The target is an RNA-binding protein from Betaproteobacteria.

Target sequence: MKLILSGLSPETDLERLSERMGHFGPVLGIEPIYEGDPERPWFIVDMDLPAGPATEVARRIDGIYFNDRFVHASVMLPMGNAS

Starting binder: MSEKEREYKEVLEKLDRLLESMDLSPRNKKELRGTVRIVVAYFYRHNVYLDIEEVKAQAEYLANQLFKNDPVLRSGFKELMDFFIRFLEERRRR

Here is the predicted structure of the unmutated complex.
């Protein structure tokens, strides 16, 4: 399942973020998206968790304070995995 | 420049024109522009070949998740995403 993290700085260290997210469950990767407002990127965190646990992780993260900012988190709807 | 990259840039320009025509505050327009650009970028990176019904479902879900407490932004986001979805539908007929 993929989580959307927002509110983080564009200077966020992806390796540190991956380590922090790893405390909640296995992290497969993190994709930053800067194409909107580059000062307000999204970080798409791909976690090896089913929908229920992933939703709980997003709920626990949403509104926490990290690197002097308030973080917002939600889960994306799963999309087709067929190529 | 590939055909896909040309299509992506074309839809961003059309979304910008639609957004500018909408009766919204400058602050709200800035918020919607940023969010819509991220979502469209994500779809073009990963989901260009996804069923349009999946794009519709994701857009509706994100509208309710991202803008649950702001019905003006939620409505504006849905309008922009409806335009994006129609753009994709038209391109697939060609």

All structures and effects on binding here are a prediction model's presumably reasonable estimates, and none has been measured.

## Round 1: position 58

Phenylalanine in place of Gln58, on binder helix 3, is predicted to be deleterious. Glutamine lies against target Met76 and Leu77 and hydrogen-bonds to the Leu77 backbone. The ring keeps only the Met76 contact and cannot supply that bond, which probably contributes to the loss.

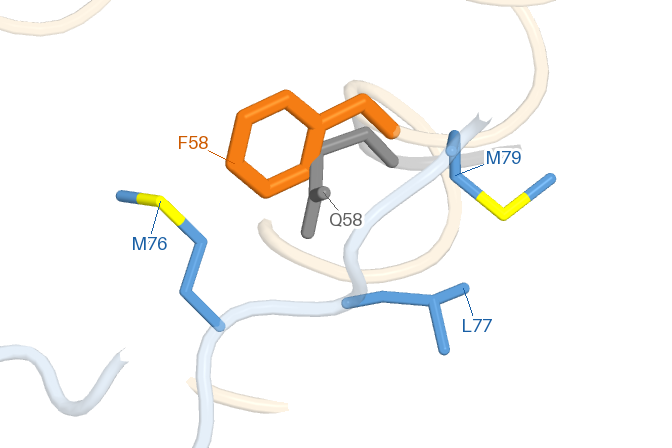
Phenylalanine (new, orange) in place of Gln58 (old, gray), with target Met76, Leu77 and Met79 (blue). Here and below, any dashes link polar atoms that lie close in one sampled model; the text counts only contacts that most of the models share.

## Round 2: position 41

With methionine in place of Ala41, on helix 2, predicted binding is weaker. The longer side chain still touches target Glu35 and adds Ile33, but binder Arg45 loses its own contact with that isoleucine. The two may compete for space.

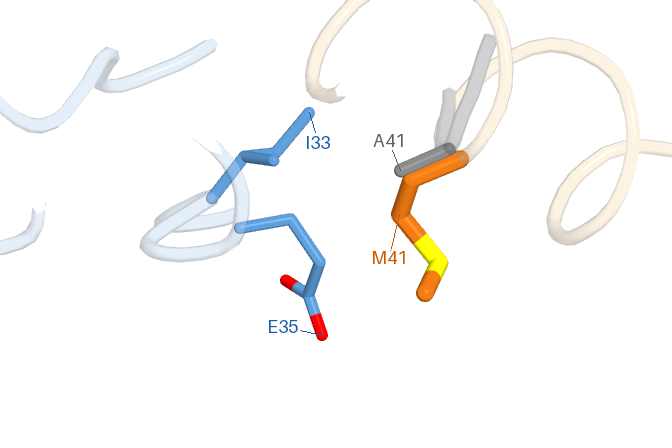
Methionine in place of Ala41, with target Ile33 and Glu35.

## Round 3: position 45

Alanine in place of Arg45, on helix 2, comes out behind in the prediction. Arginine forms salt bridges with target Glu31 and Glu35, hydrogen-bonds to the Pro32 backbone and rests on Ile33. A methyl group, short and uncharged, holds none of this acidic patch.

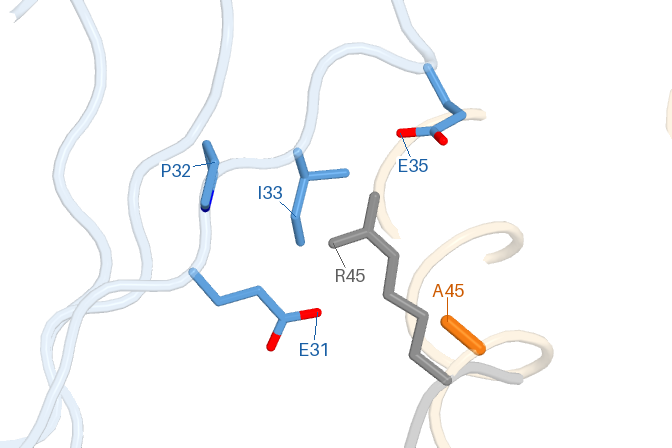
Alanine in place of Arg45, with target Glu31, Pro32, Ile33 and Glu35.

## Round 4: positions 45, 46 and 54

Valine in place of Arg45, arginine in place of His46 and threonine in place of Glu54 give a far poorer predicted binder. Val45 disengages, while Arg46 trades histidine's hydrogen bond to target Glu31 for all of the old arginine's partners. Thr54 touches target Met79 instead of bonding to the Gly80 backbone. Moving the charge may preserve its partners with poorer geometry, but the contacts do not explain so large a drop.

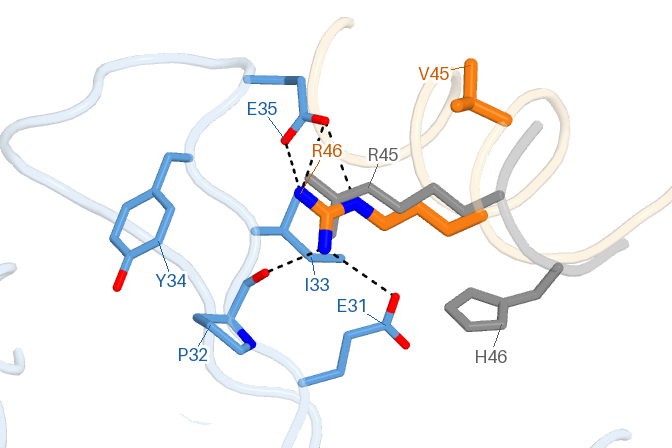
Arginine in place of His46 and valine in place of Arg45, with target Glu31 through Glu35 and the old binder overlaid on the new pose.

## Round 5: position 61

Histidine in place of Tyr61, on helix 3, is expected to enhance affinity. Both rings hydrogen-bond to the backbone of target Val75 and lie against Val75, Met76 and Leu77, so the contacts leave the gain unexplained. His61 enters the template, the best design so far.

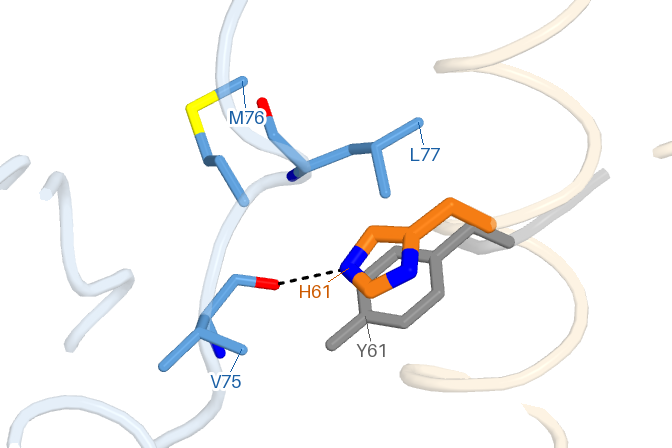
Histidine in place of Tyr61, with target Val75, Met76 and Leu77.

## Round 6: positions 34, 41 and 65

Glutamine in place of Gly34, lysine in place of Ala41 and threonine in place of Gln65 are together predicted to be deleterious. Gln34 gains hydrogen bonds to target Arg40, Lys41 touches target Glu35 without a salt bridge, and Thr65 nearly loses target Ser74. Among other shifts, binder Arg45 again leaves target Ile33, hinting at crowding by a long residue at 41.

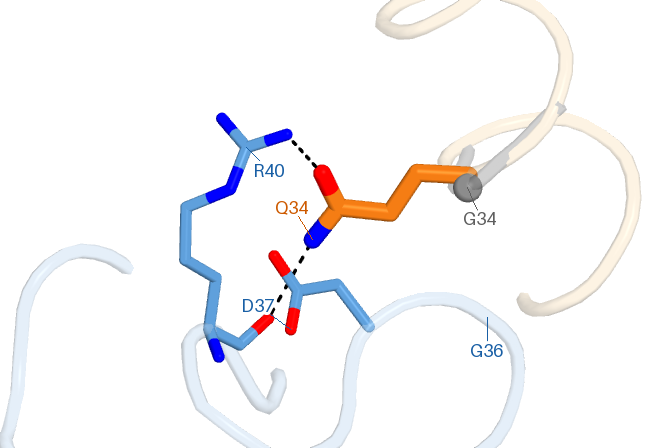
Glutamine in place of Gly34, with target Gly36, Asp37 and Arg40.

## Round 7: positions 58, 61 and 65

With tyrosine in place of Gln58, valine in place of His61 and tyrosine in place of Gln65, predicted binding is much weaker. The new residues touch target Met76, Pro78 and Ser74, respectively, but the hydrogen bonds to the Leu77 and Val75 backbones disappear. Packing alone seems a poor substitute along this stretch.

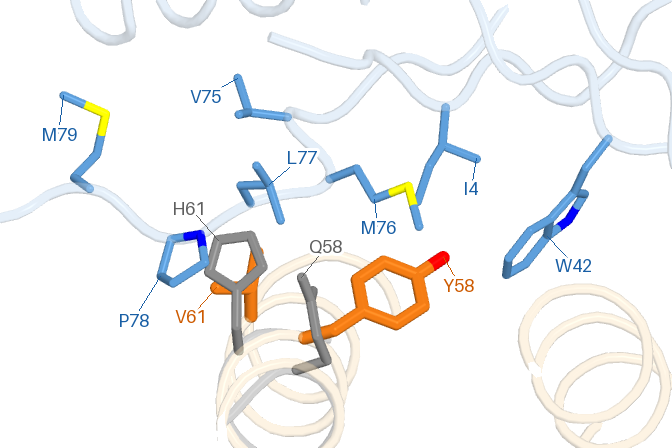
Tyrosine in place of Gln58 and valine in place of His61, with target residues including Val75 through Met79.

## Round 8: positions 31, 38 and 42

Arginine in place of Glu31, with glutamine in place of both Ile38 and Tyr42, comes out far behind in the prediction. No reliable binding arrangement emerges. In the template, binder Glu31 pairs with target Arg40, Ile38 covers target Ile33 and Trp42, and Tyr42 bonds to target Lys2 while touching Ile33, Ile44 and Met76. Charge reversal and lost hydrophobic surface could both contribute.

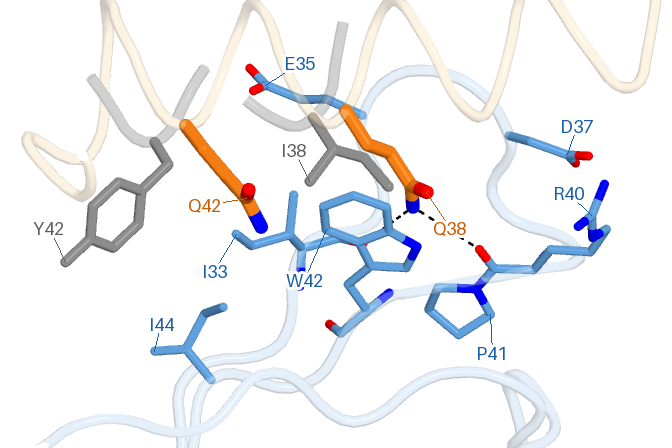
Glutamine in place of Ile38 and Tyr42, with target residues including Ile33, Trp42 and Ile44.

## Round 9: positions 34 and 65

Asparagine in place of Gly34 and glutamate in place of Gln65 make a better predicted binder. Where glycine only grazes a target loop, the Asn34 amide hydrogen-bonds to its backbone at Asp37 and Arg40. Glu65 keeps the contact with target Ser74. The new bonds are a plausible cause, though neither substitution is tested alone. Both join the template.

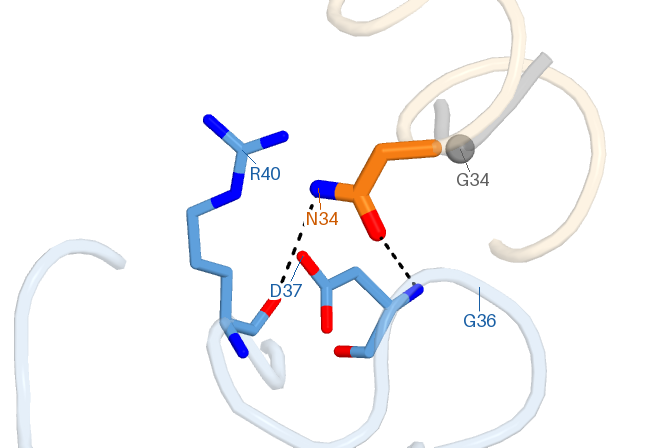
Asparagine in place of Gly34, with target Gly36, Asp37 and Arg40.

## Round 10: positions 45 and 58

Phenylalanine in place of Arg45 and asparagine in place of Gln58 are expected to reduce affinity sharply. Phe45 finds no lasting partner, and binder Tyr42 loses its bond to target Lys2. Since Asn58 retains the bond to the target's Leu77 backbone, the missing arginine is the likelier cause.

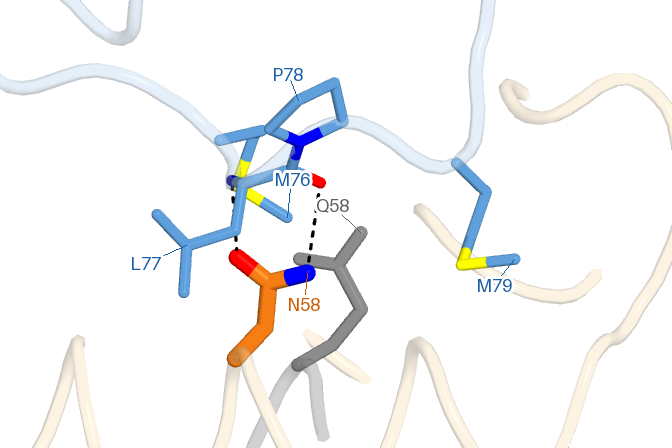
Asparagine in place of Gln58, with target Met76 through Met79.

## Round 11: positions 7, 27 and 37

Aspartate in place of Glu7, glutamate in place of Arg27 and histidine in place of Arg37 are jointly predicted to be beneficial. Positions 7 and 27 have no stable target contact before or after. His37 gives up a hydrogen bond to the target's Glu35 backbone, while binder Gln58 regains contact with target Met76. These shifts do not clearly explain the gain. All three substitutions enter the template.

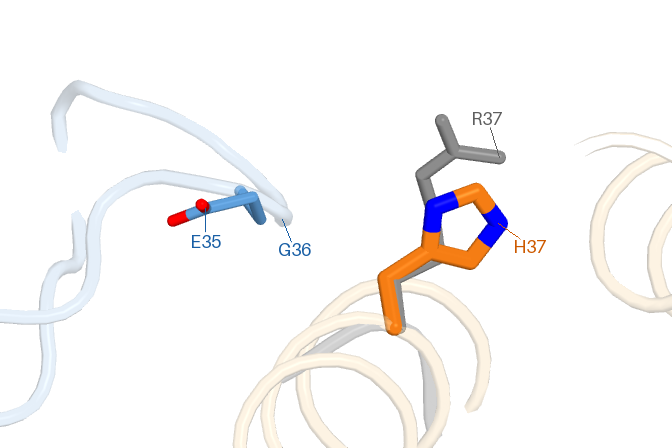
Histidine in place of Arg37, with target Glu35 and Gly36.

## Round 12: position 54

Alanine in place of Glu54, on helix 3, is predicted to be neutral. The glutamate's contact with target Met79 vanishes, suggesting that it is worth little. The template keeps Glu54.

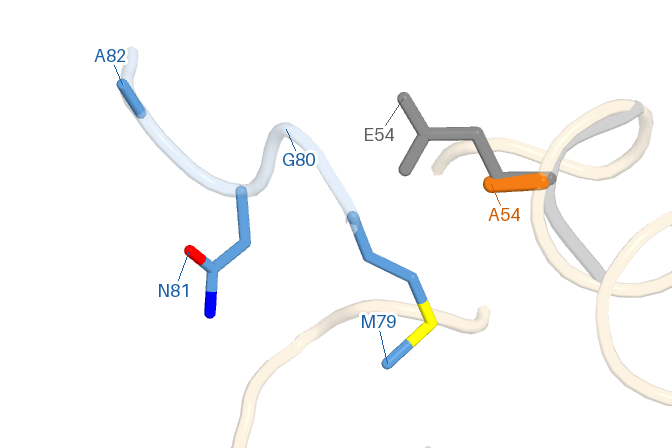
Alanine in place of Glu54, with target Met79 through Ala82.

## Round 13: positions 34, 45 and 58

Aspartate in place of Asn34, leucine in place of Arg45 and alanine in place of Gln58 leave predicted binding far weaker. Asp34 trades backbone hydrogen bonds for a salt bridge with target Arg40, but sits near the like-charged Asp37. Leu45 and Ala58 scarcely reach the target. Losing hydrogen bonds at all three sites, along with Arg45's salt bridges, probably outweighs the new pairing.

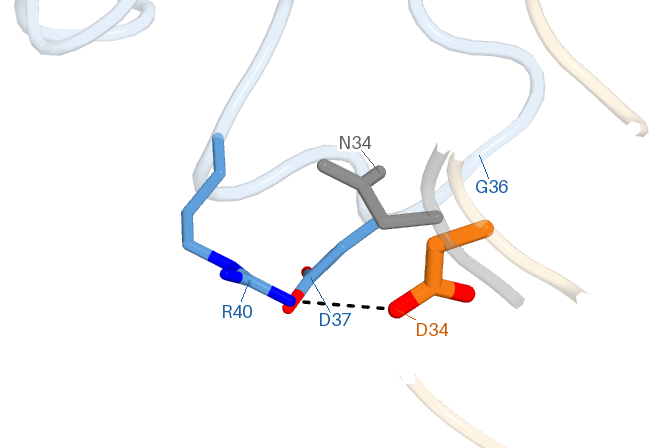
Aspartate in place of Asn34, with target Gly36, Asp37 and Arg40.

## Round 14: positions 23, 54 and 92

Glycine in place of Asp23, alanine in place of Glu54 and glutamine in place of Arg92 come out about level in the prediction. Loop position 23 and helix 4 position 92 have no steady hold on the target, and position 54's contact with target Met79 again looks dispensable. The template is unchanged.

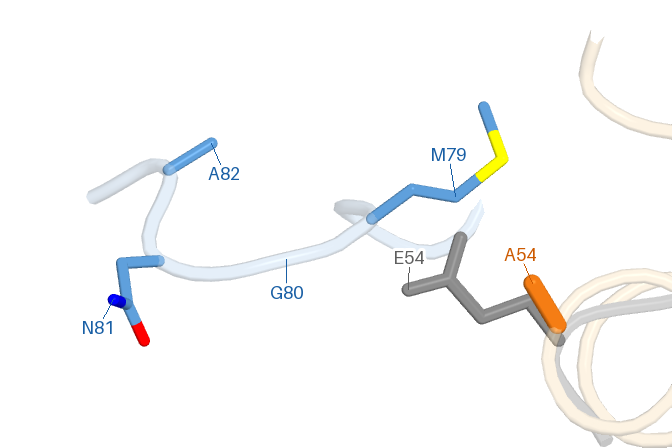
Alanine in place of Glu54, with target Met79, Gly80, Asn81 and Ala82.

## Round 15: positions 51, 57 and 58

Serine in place of Asp51, valine in place of Ala57 and phenylalanine in place of Gln58 yield a much poorer predicted binder. Neither Ser51 nor Val57 engages the target. Phe58 touches target Met76, Leu77 and Met79, as glutamine does, but lacks the backbone hydrogen bond. This echoes round 1, though the other substitutions may add to the loss.

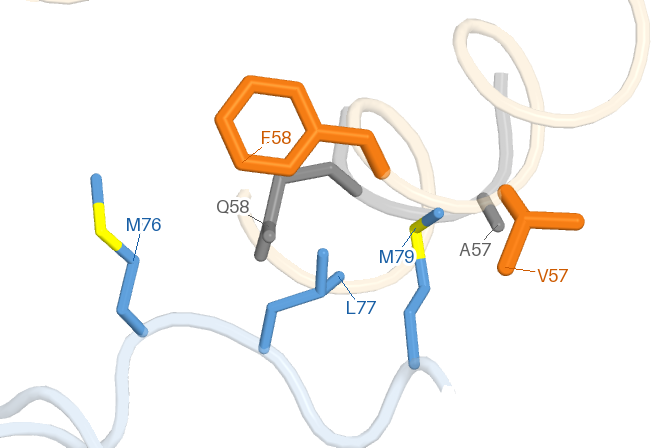
Phenylalanine in place of Gln58 and valine in place of Ala57, with target Met76, Leu77 and Met79.

## Round 16: positions 31, 38 and 66

Arginine in place of Glu31, glutamate in place of Ile38 and methionine in place of Leu66 are predicted to be strongly deleterious. The binder cannot be placed with confidence, so its new contacts are unknown. In the template, Ile38 and Leu66 both rest on target Trp42. A charge on that nonpolar surface is probably costly, and Arg31 may repel target Arg40.

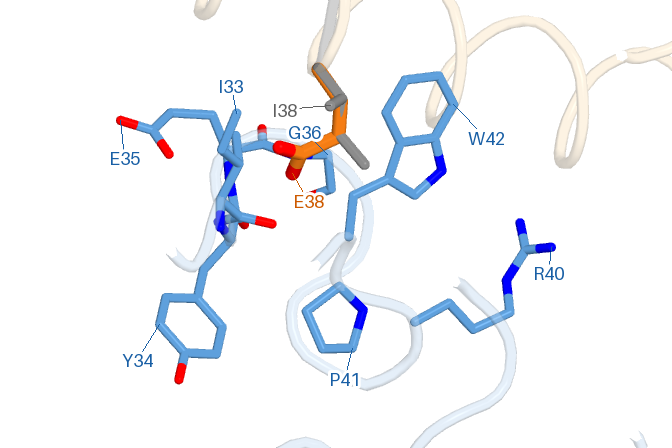
Glutamate in place of Ile38, overlaid on the template's pose, with target residues including Ile33, Arg40 and Trp42.

## The resulting design

The best design carries Asp7, Glu27, Asn34, His37, His61 and Glu65. It is a far better predicted binder than the start, with a confidently modelled interface.

Final binder: MSEKERDYKEVLEKLDRLLESMDLSPENKKELRNTVHIVVAYFYRHNVYLDIEEVKAQAEHLANELFKNDPVLRSGFKELMDFFIRFLEERRRR

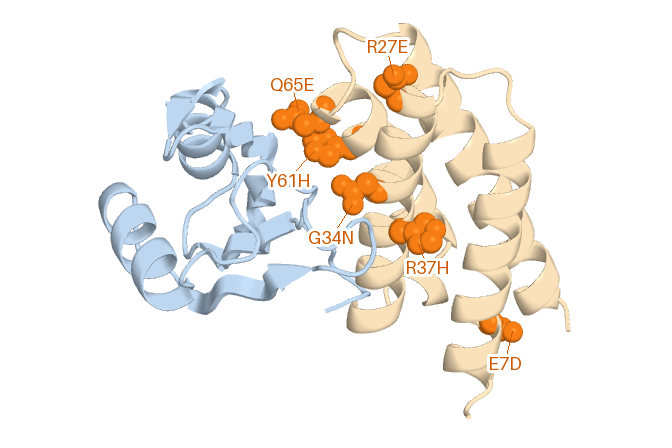
The final complex, with the target pale blue, the binder pale orange and side chains that differ from the start as orange spheres.

On binder helix 2, the predictions favor arginine at 45, facing target Glu31 and Glu35, and a small residue at 41. Combined substitutions also point to asparagine at 34 for the target's loop backbone, glutamate at 31 opposite target Arg40, and Ile38 and Tyr42 over the target's hydrophobic Ile33, Trp42 and Ile44. On helix 3, they favor Gln58 and His61, which both pack on the target and hydrogen-bond to its backbone, while position 54 tolerates alanine.

The predictions argue against removing or moving Arg45, lengthening residue 41 or putting an aromatic ring at 58. They also disfavor pairing a charge reversal at 31 with a polar or charged residue at 38.